The target is an SCP2 domain-containing protein from Embryophyta: MASTSTLKSAALLDQMKLHLASDAGKELSKKINFVYQFNISPKKIGIEEEIFTVDLKKGEVIKGACEGKPDATFSFKDEDFVKVATGKMNPQMAFMRGAMKIKGSLSAAQKFTPDIFPKPSKM

The starting binder is an antibody Fv, numbered sequentially along each chain (H: for heavy, L: for light, no prefix for target residues): VH: QVQLVQSGAEVKKPGASVKVSCKASGYTFTLYLMHWVRQAPGQGLEWMGYIRPQRGRTKYNEKFRGKATMTSDTSASTAYMELSSLRSDDTAVYYCARALPISRAFAYWGQGTTVTVSS VL: DIVMTQSPSTLSASVGDRVTITCKASQDIEDDLAWYQQKPGKAPKLLISDATTLQSGVPSRFSGSGSGTEFTLTISSLQPDDFATYFCQQNESTPRTFGQGTKLEIK

In silico complex, binder last:
């Protein structure tokens, strides 16, 4: 994903993929058990977006549109996705500010939390 | 801007095959499914299936399984649909289509390729 | 397969009329319904997604309503450019299915 993308978010989604393969990530995937699509744009939502599917029912992260109906679709600009994924912006705050746009189940969307990403090591 | 440009009209005899192309531009080809839709003369629209270009994964409407074969060439941003063992009731206009990012509605359509099967 | 049934199959109307076209789904499809306009020799054009969302560049005289199993496309004041065939489509499940179409003709 990161090798075929100019987005900083692609590297975070690769790290999410690795995290979901761990015992902790598999437990989290079972707990959430939703399918998400992420539309991530370099600068402005809806312009030149790259699309990622996070299928927590299967524990998969792929680049590309969801084949079926996702439980929720999120739209971000790259910078704001990085802030939410790294815990620098609360997902509820992102939604209220328009930094994150949502289509689909709001209850499913509320299960998207930074815990899906691995915690960075302390330096 | 998104554009889908299809190959030209085809006239075929029964028993032949035809391969229709759909060249995509204005977006990243591998990020979206490419759908195919058929419209027989004076008839409605029928969804035939899709291909995911990145891995070549397909999903067919069962009505067209064995009749249609969908492929893609990611280096050329082109999707293909081949119809085999053509019969006169395969005469139709065939469209490629791409969905919106947020919804699954078909916002972008090729111009259509008319396939005529006659003896 | 989810069957989409449109009514009427043909509708005759005059410029300025308010017209409605109904689409019924054989199962609950939530709001996963699209409306298309098609003119002879042309590809379909998306008018409305998600039952009610008007697409960019589509005149505001077009509107959609409904959810679940019954949906309506309304043209509030018919214009000459609106004489065409209209299709609904469900995109809830595979196979994706279309209504049989409604031909809107000049009276």
């Amino acid at each position: 994903m990161a090798s075929t993308s100019t987005l900083k978010s692609a590297a975070l989604l690769d790290q999410m993929k690795l995290h979901l393969a761990s015992d902790a990530g598999k437990e989290l995937s079972k707990k959430i058990n939703f399918v998400y699509q992420f539309n991530i744009s370099p600068k402005k939502i809806g312009i030149e977006e790259e699309i990622f599917t996070v299928d927590l029912k299967k524990g998969e992260v792929i680049k590309g549109a969801c084949e079926g109906k996702p439980d929720a679709t999120f739209s971000f600009k790259d910078e704001d996705f990085v802030k939410v994924a790294t815990g620098k912006m609360n997902p509820q705050m992102a939604f209220m500010r328009g930094a994150m746009k949502i289509k689909g189940s709001l209850s499913a969307a509320q299960k998207f939390t930074p815990d899906i990403f691995p915690k960075p090591s302390k330096m | 801007q998104v554009q889908l440009v299809q190959s030209g009209a085809e006239v075929k005899k029964p028993g032949a095959s035809v391969k229709v192309s759909c060249k995509a531009s204005g977006y990243t080809f591998t990020l979206y499914l490419m759908h195919w839709v058929r419209q027989a003369p004076g008839q409605g629209l029928e969804w035939m299936g899709y291909i995911r270009p990145q891995r070549g994964r397909t999903k067919y409407n069962e009505k067209f399984r064995g009749k249609a074969t969908m492929t893609s060439d990611t280096s050329a941003s082109t999707a293909y649909m081949e119809l085999s063992s053509l019969r006169s009731d395969d005469t139709a206009v065939y469209y490629c289509a791409r969905a919106l990012p947020i919804s699954r509605a078909f916002a972008y359509w090729g111009q259509g390729t008319t396939v005529t099967v006659s003896s | 397969d989810i069957v989409m049934t449109q009514s009427p199959s043909t509708l005759s109307a005059s410029v300025g009329d308010r017209v409605t076209i109904t689409c019924k789904a054989s199962q609950d499809i939530e709001d996963d319904l699209a409306w298309y306009q098609q003119k002879p020799g042309k590809a379909p054009k998306l008018l409305i997604s998600d039952a009610t969302t008007l697409q960019s560049g589509v005149p505001s005289r077009f509107s959609g309503s409904g959810s679940g199993t019954e949906f309506t496309l309304t043209i509030s004041s018919l214009q000459p450019d609106d004489f065409a065939t209209y299709f609904c489509q469900q995109n809830e499940s595979t196979p994706r299915t279309f209504g049989q179409g409604t031909k809107l003709e000049i009276k």

All structures and binding changes here are computed predictions, not measurements.

Is the H:L31Y variant predicted to be a stronger or weaker binder than the starting design?

Prediction: Much weaker. In CDR-H1, H:L31 rests against E50 and K63, and its backbone hydrogen-bonds to that of A65. The tyrosine variant cannot be placed reliably on the target, perhaps because the ring needs more room than this spot offers. The starting design remains the running best.

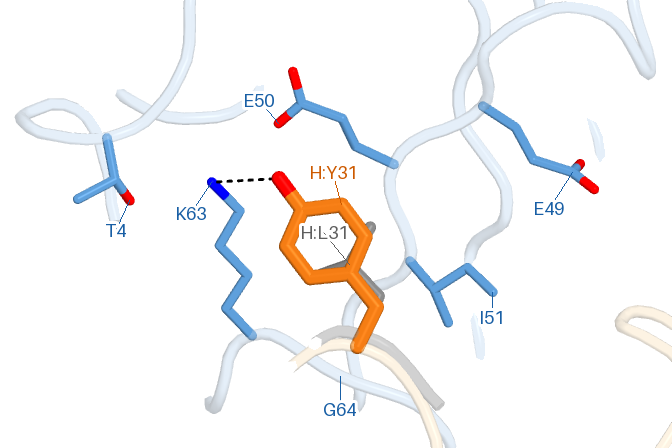
H:L31Y near target residues E50, I51, K63 and G64, with the old side chain gray, the new one orange and the target's residues blue. Each close-up shows one of several predicted models, with close polar atoms joined by dashes; the discussion ignores those that don't recur across predictions.

Is H:R57K likely to strengthen binding?

Prediction: No, it probably weakens it. H:R57, in CDR-H2, lies against E67 and forms a salt bridge with it. Lysine keeps the positive charge, yet the modelled complex becomes uncertain. This suggests that arginine's reach or its broad hydrogen-bonding tip also matters, and the arginine stays.

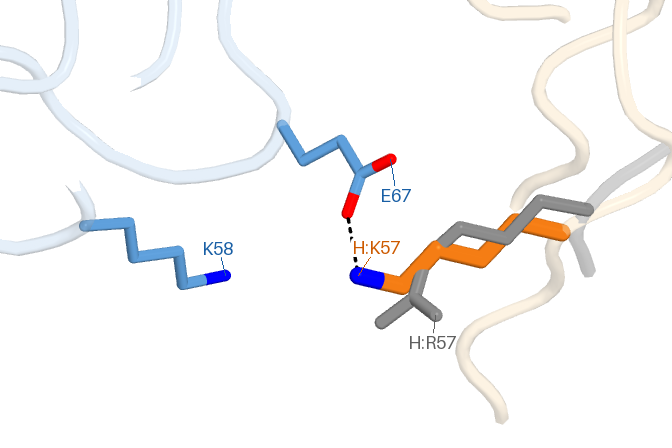
H:R57K with target residues K58 and E67.

Should we expect L:D50R to leave binding intact, or change it?

Prediction: Change it, much for the worse. L:D50, in CDR-L2, sits against K103 in a salt bridge. No dependable arrangement emerges with arginine, which would presumably turn that attraction into repulsion. The swap is dropped.

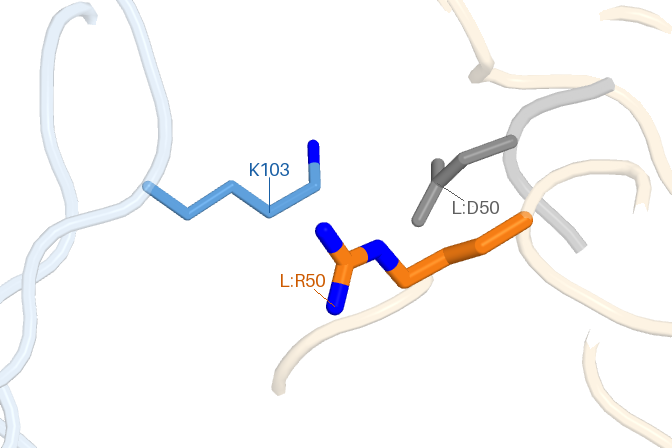
L:D50R with target residue K103.

Is the H:I102R variant modelled to bind more tightly or more loosely than the running best?

Prediction: More tightly. In CDR-H3, isoleucine leans on K103, whereas arginine lies along E49 and pairs with its negative charge, a plausible source of the gain.

Other contacts shift too. H:R57 gains a salt bridge to E60, H:R52 trades its packing against E67 for I62, and H:R104 comes near the like charge of K69. H:L31 loses touch with E50, as does H:Y32 with I51. This variant becomes the running best.

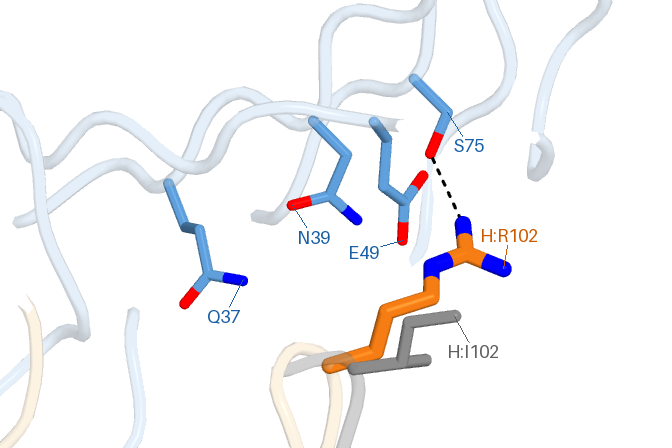
H:I102R with target residues Q37, N39, E49 and S75, the old binder superimposed on the new pose.

In terms of predicted binding, is L:D32W an improvement or a regression?

Prediction: A large regression. L:D32, in CDR-L1, nestles against K69 and forms a salt bridge with it. Tryptophan removes the charge and adds a bulky ring, and either could explain why this variant finds no convincing fit. The running best keeps its aspartate.

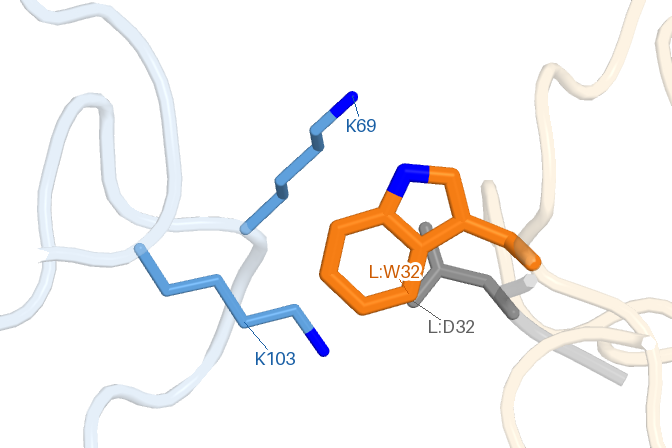
L:D32W with target residues K69 and K103.

Is H:R104W expected to be deleterious to binding?

Prediction: Yes, severely. H:R104, in CDR-H3, presses against K69 although both are positive. Tryptophan would remove that repulsion, but it leaves the binder's placement in doubt. A flexible chain may fit here where a rigid ring cannot, and the arginine is retained.

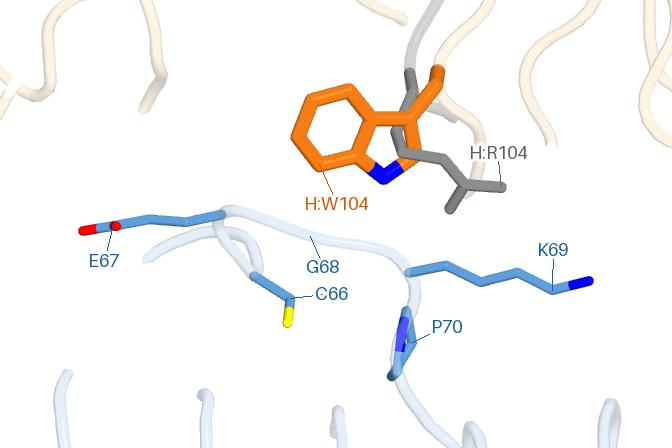
H:R104W with the target loop from C66 to P70.

Is the L:R96Y variant predicted to be a stronger or weaker binder than the running best?

Prediction: Stronger. L:R96, in CDR-L3, hydrogen-bonds to the backbone of E67, while tyrosine only grazes E67 and G68. Meanwhile H:Y50 moves its hydrogen bond from the side chain of E67 to the backbone, and H:R52 settles against E67 again. The benefit may therefore be indirect, through a better arrangement of the neighbors. L:R96Y joins H:I102R in the running best.

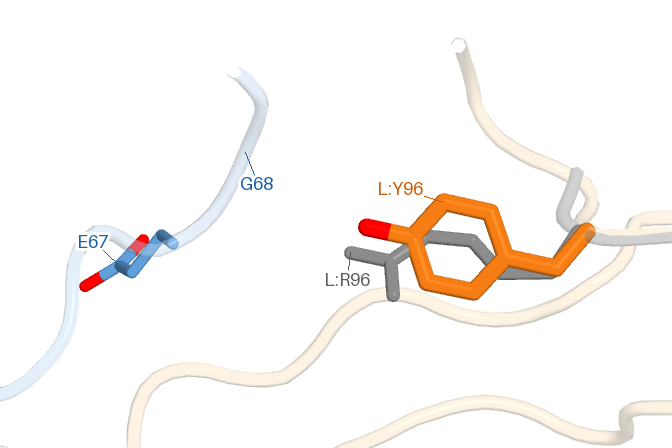
L:R96Y with target residues E67 and G68.

Is H:L33Y likely to strengthen binding?

Prediction: No, it probably weakens it greatly. H:L33, in CDR-H1, touches E67, and tyrosine extends that contact to C66. However, the backbone hydrogen bond between H:L31 and A65 disappears. H:Y50 switches back to the side chain of E67, and H:R52 loses its packing there while gaining a hydrogen bond to the backbone of K63. The larger ring seems to win its extra contact by unsettling its surroundings, so leucine stays.

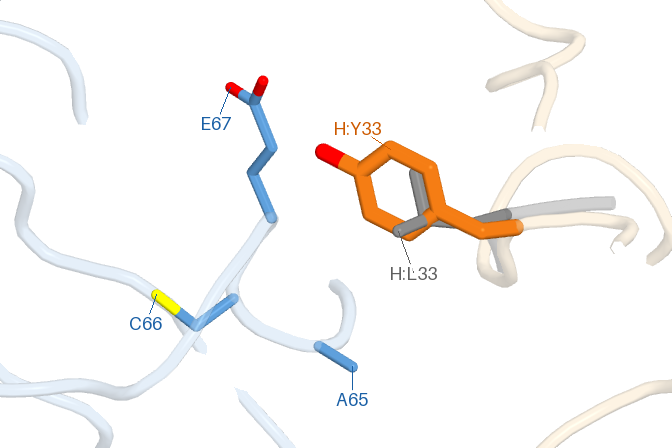
H:L33Y with target residues A65, C66 and E67.

Should we expect H:R55S to leave binding intact, or change it?

Prediction: Change it, for the better. H:R55, in CDR-H2, forms a salt bridge with E60 but also sits near the positive K17. Serine makes no lasting contact with the target. Relief from repulsion may outweigh the lost bridge, so a charged residue is best judged by all its neighbors. H:R55S is carried forward.

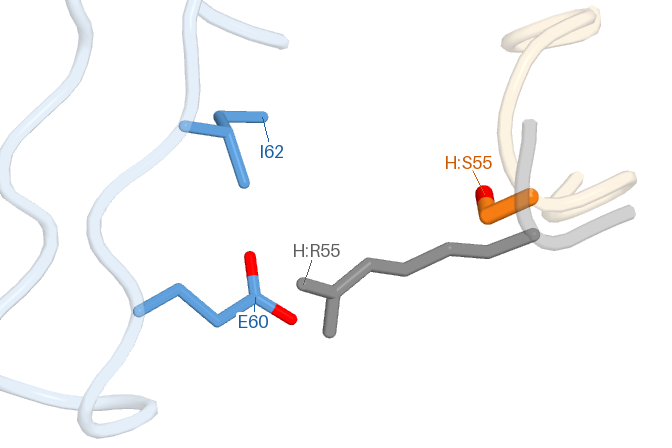
H:R55S with target residues E60 and I62.

Is the H:R102Q variant modelled to bind more tightly or more loosely than the running best?

Prediction: More loosely. In the running best, this CDR-H3 arginine rests on N39 and forms a salt bridge with E49. Glutamine gives up both and hydrogen-bonds to K103 through its own backbone.

Elsewhere, H:Y32 meets I51 and H:P101 gains contacts with N39 and E49, but H:L31 leaves G64, H:R104 leaves G68, and L:D31 loses a salt bridge to K103. The new contacts apparently cannot replace the charge pairing, and arginine stays.

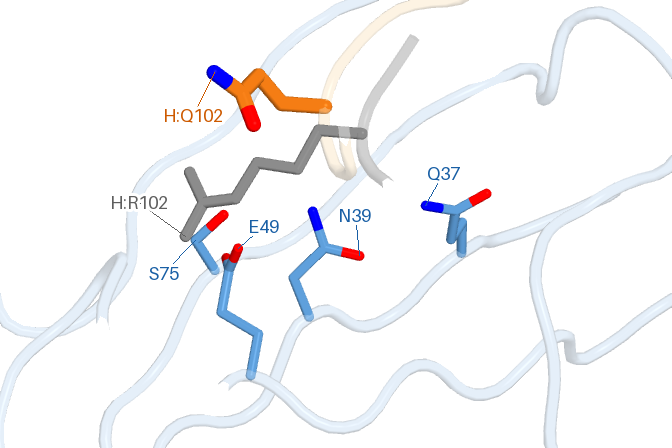
H:R102Q with target residues Q37, N39, E49 and S75.

In terms of predicted binding, is H:R52N an improvement or a regression?

Prediction: Neither; it performs about on par. H:R52, in CDR-H2, lies against I62 and E67, hydrogen-bonds to the backbone of A65 and forms a salt bridge with E67. Asparagine still touches E67 and hydrogen-bonds to it. H:Q54 also gains a hydrogen bond to the backbone of K63, and H:P101 meets I51, which may offset the losses. The running best is unchanged.

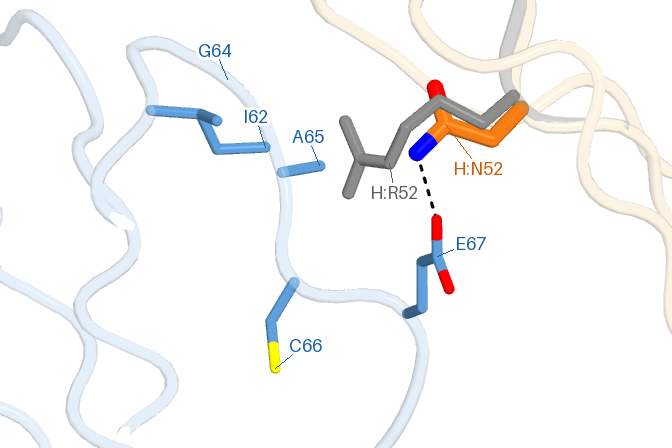
H:R52N with target residues I62, A65 and E67.

Is H:R102Y expected to be deleterious to binding?

Prediction: Yes, strongly. Tyrosine cannot reproduce the salt bridge that this CDR-H3 arginine makes with E49, and its stiff ring may sit poorly beside N39. The modelled complex is too uncertain to separate these explanations. The swap is set aside.

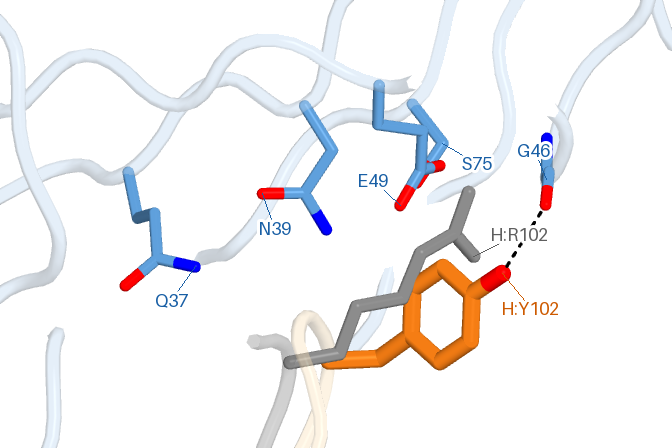
H:R102Y with target residues Q37, N39, E49 and S75.

Is the H:R102L variant predicted to be a stronger or weaker binder than the running best?

Prediction: Far weaker. Where arginine engages N39 and E49, leucine merely brushes N39, T73, S75 and K103. Its CDR-H3 neighbor H:R104 also loses contact with G68. Taken with isoleucine, glutamine and tyrosine, this suggests that the polar patch prefers a long, positive side chain. Arginine remains.

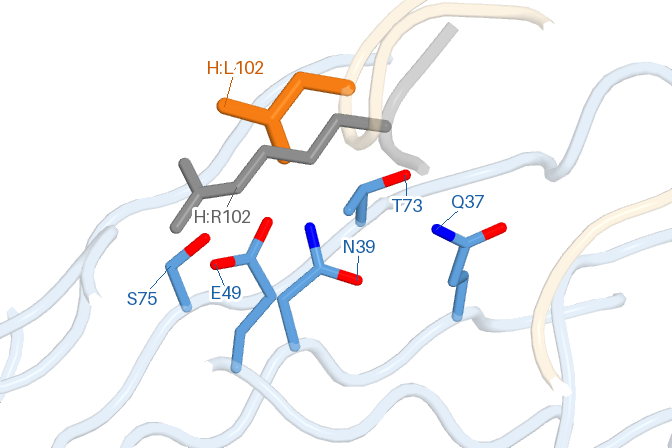
H:R102L with target residues N39, E49, T73 and S75.

Is H:L31T likely to strengthen binding?

Prediction: Yes, likely. Threonine keeps this CDR-H1 position's backbone hydrogen bond with A65 but rests on I51 instead of K63 and G64. H:Y32 joins it against I51, and H:T28 hydrogen-bonds to E48 through both backbone and side chain. H:R104 loses its contact with G68, and L:D31 its salt bridge to K103. Given the result with tyrosine, a compact residue seems to let the loop seat better. The swap is kept.

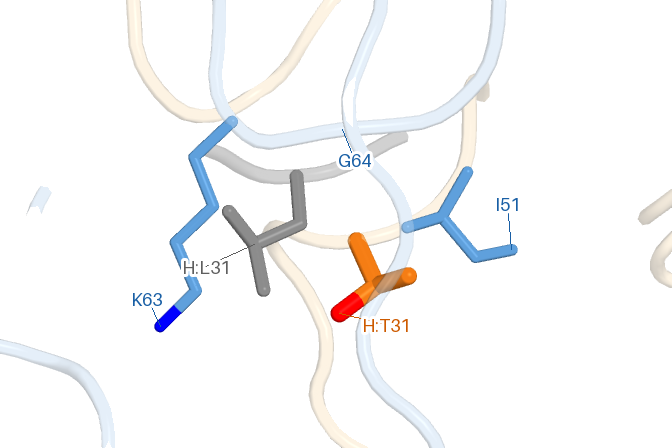
H:L31T with target residues I51, K63 and G64.

The best design overall carries H:L31T, H:R55S, H:I102R and L:R96Y. Its interface is modelled with confidence, and it is predicted to bind far better than the start.

Its sequence is: VH: QVQLVQSGAEVKKPGASVKVSCKASGYTFTTYLMHWVRQAPGQGLEWMGYIRPQSGRTKYNEKFRGKATMTSDTSASTAYMELSSLRSDDTAVYYCARALPRSRAFAYWGQGTTVTVSS VL: DIVMTQSPSTLSASVGDRVTITCKASQDIEDDLAWYQQKPGKAPKLLISDATTLQSGVPSRFSGSGSGTEFTLTISSLQPDDFATYFCQQNESTPYTFGQGTKLEIK

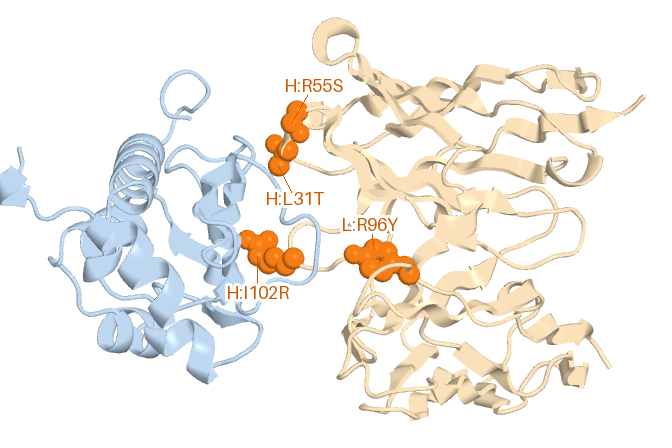
The whole final complex, with the target pale blue, the binder pale orange and the side chains that differ from the start as orange spheres.

Against this target, the predictions favor matched charges. On the light chain, the acidic L:E30, L:D32 and L:E92 gather around K69, and L:D50 pairs with K103, although only L:D32 and L:D50 are tested by swaps. On the heavy chain, H:R102 reaches E49 and outranks every alternative tried, while H:R57 bridges to E60 and E67 and is preferred over lysine.

They also favor a close fit along the target loop from A65 to K69. That means a compact H:T31 bonded to the backbone of A65, with H:L33 and H:Y50 against E67 and either arginine or asparagine at H:52. Small, neutral serine is preferred at H:55 and tyrosine at L:96, even though each touches the target less than the arginine it replaces.

The changes to avoid are large aromatic rings at H:31, H:33, H:104 and L:32, a positive charge at L:50, and an uncharged side chain at H:102.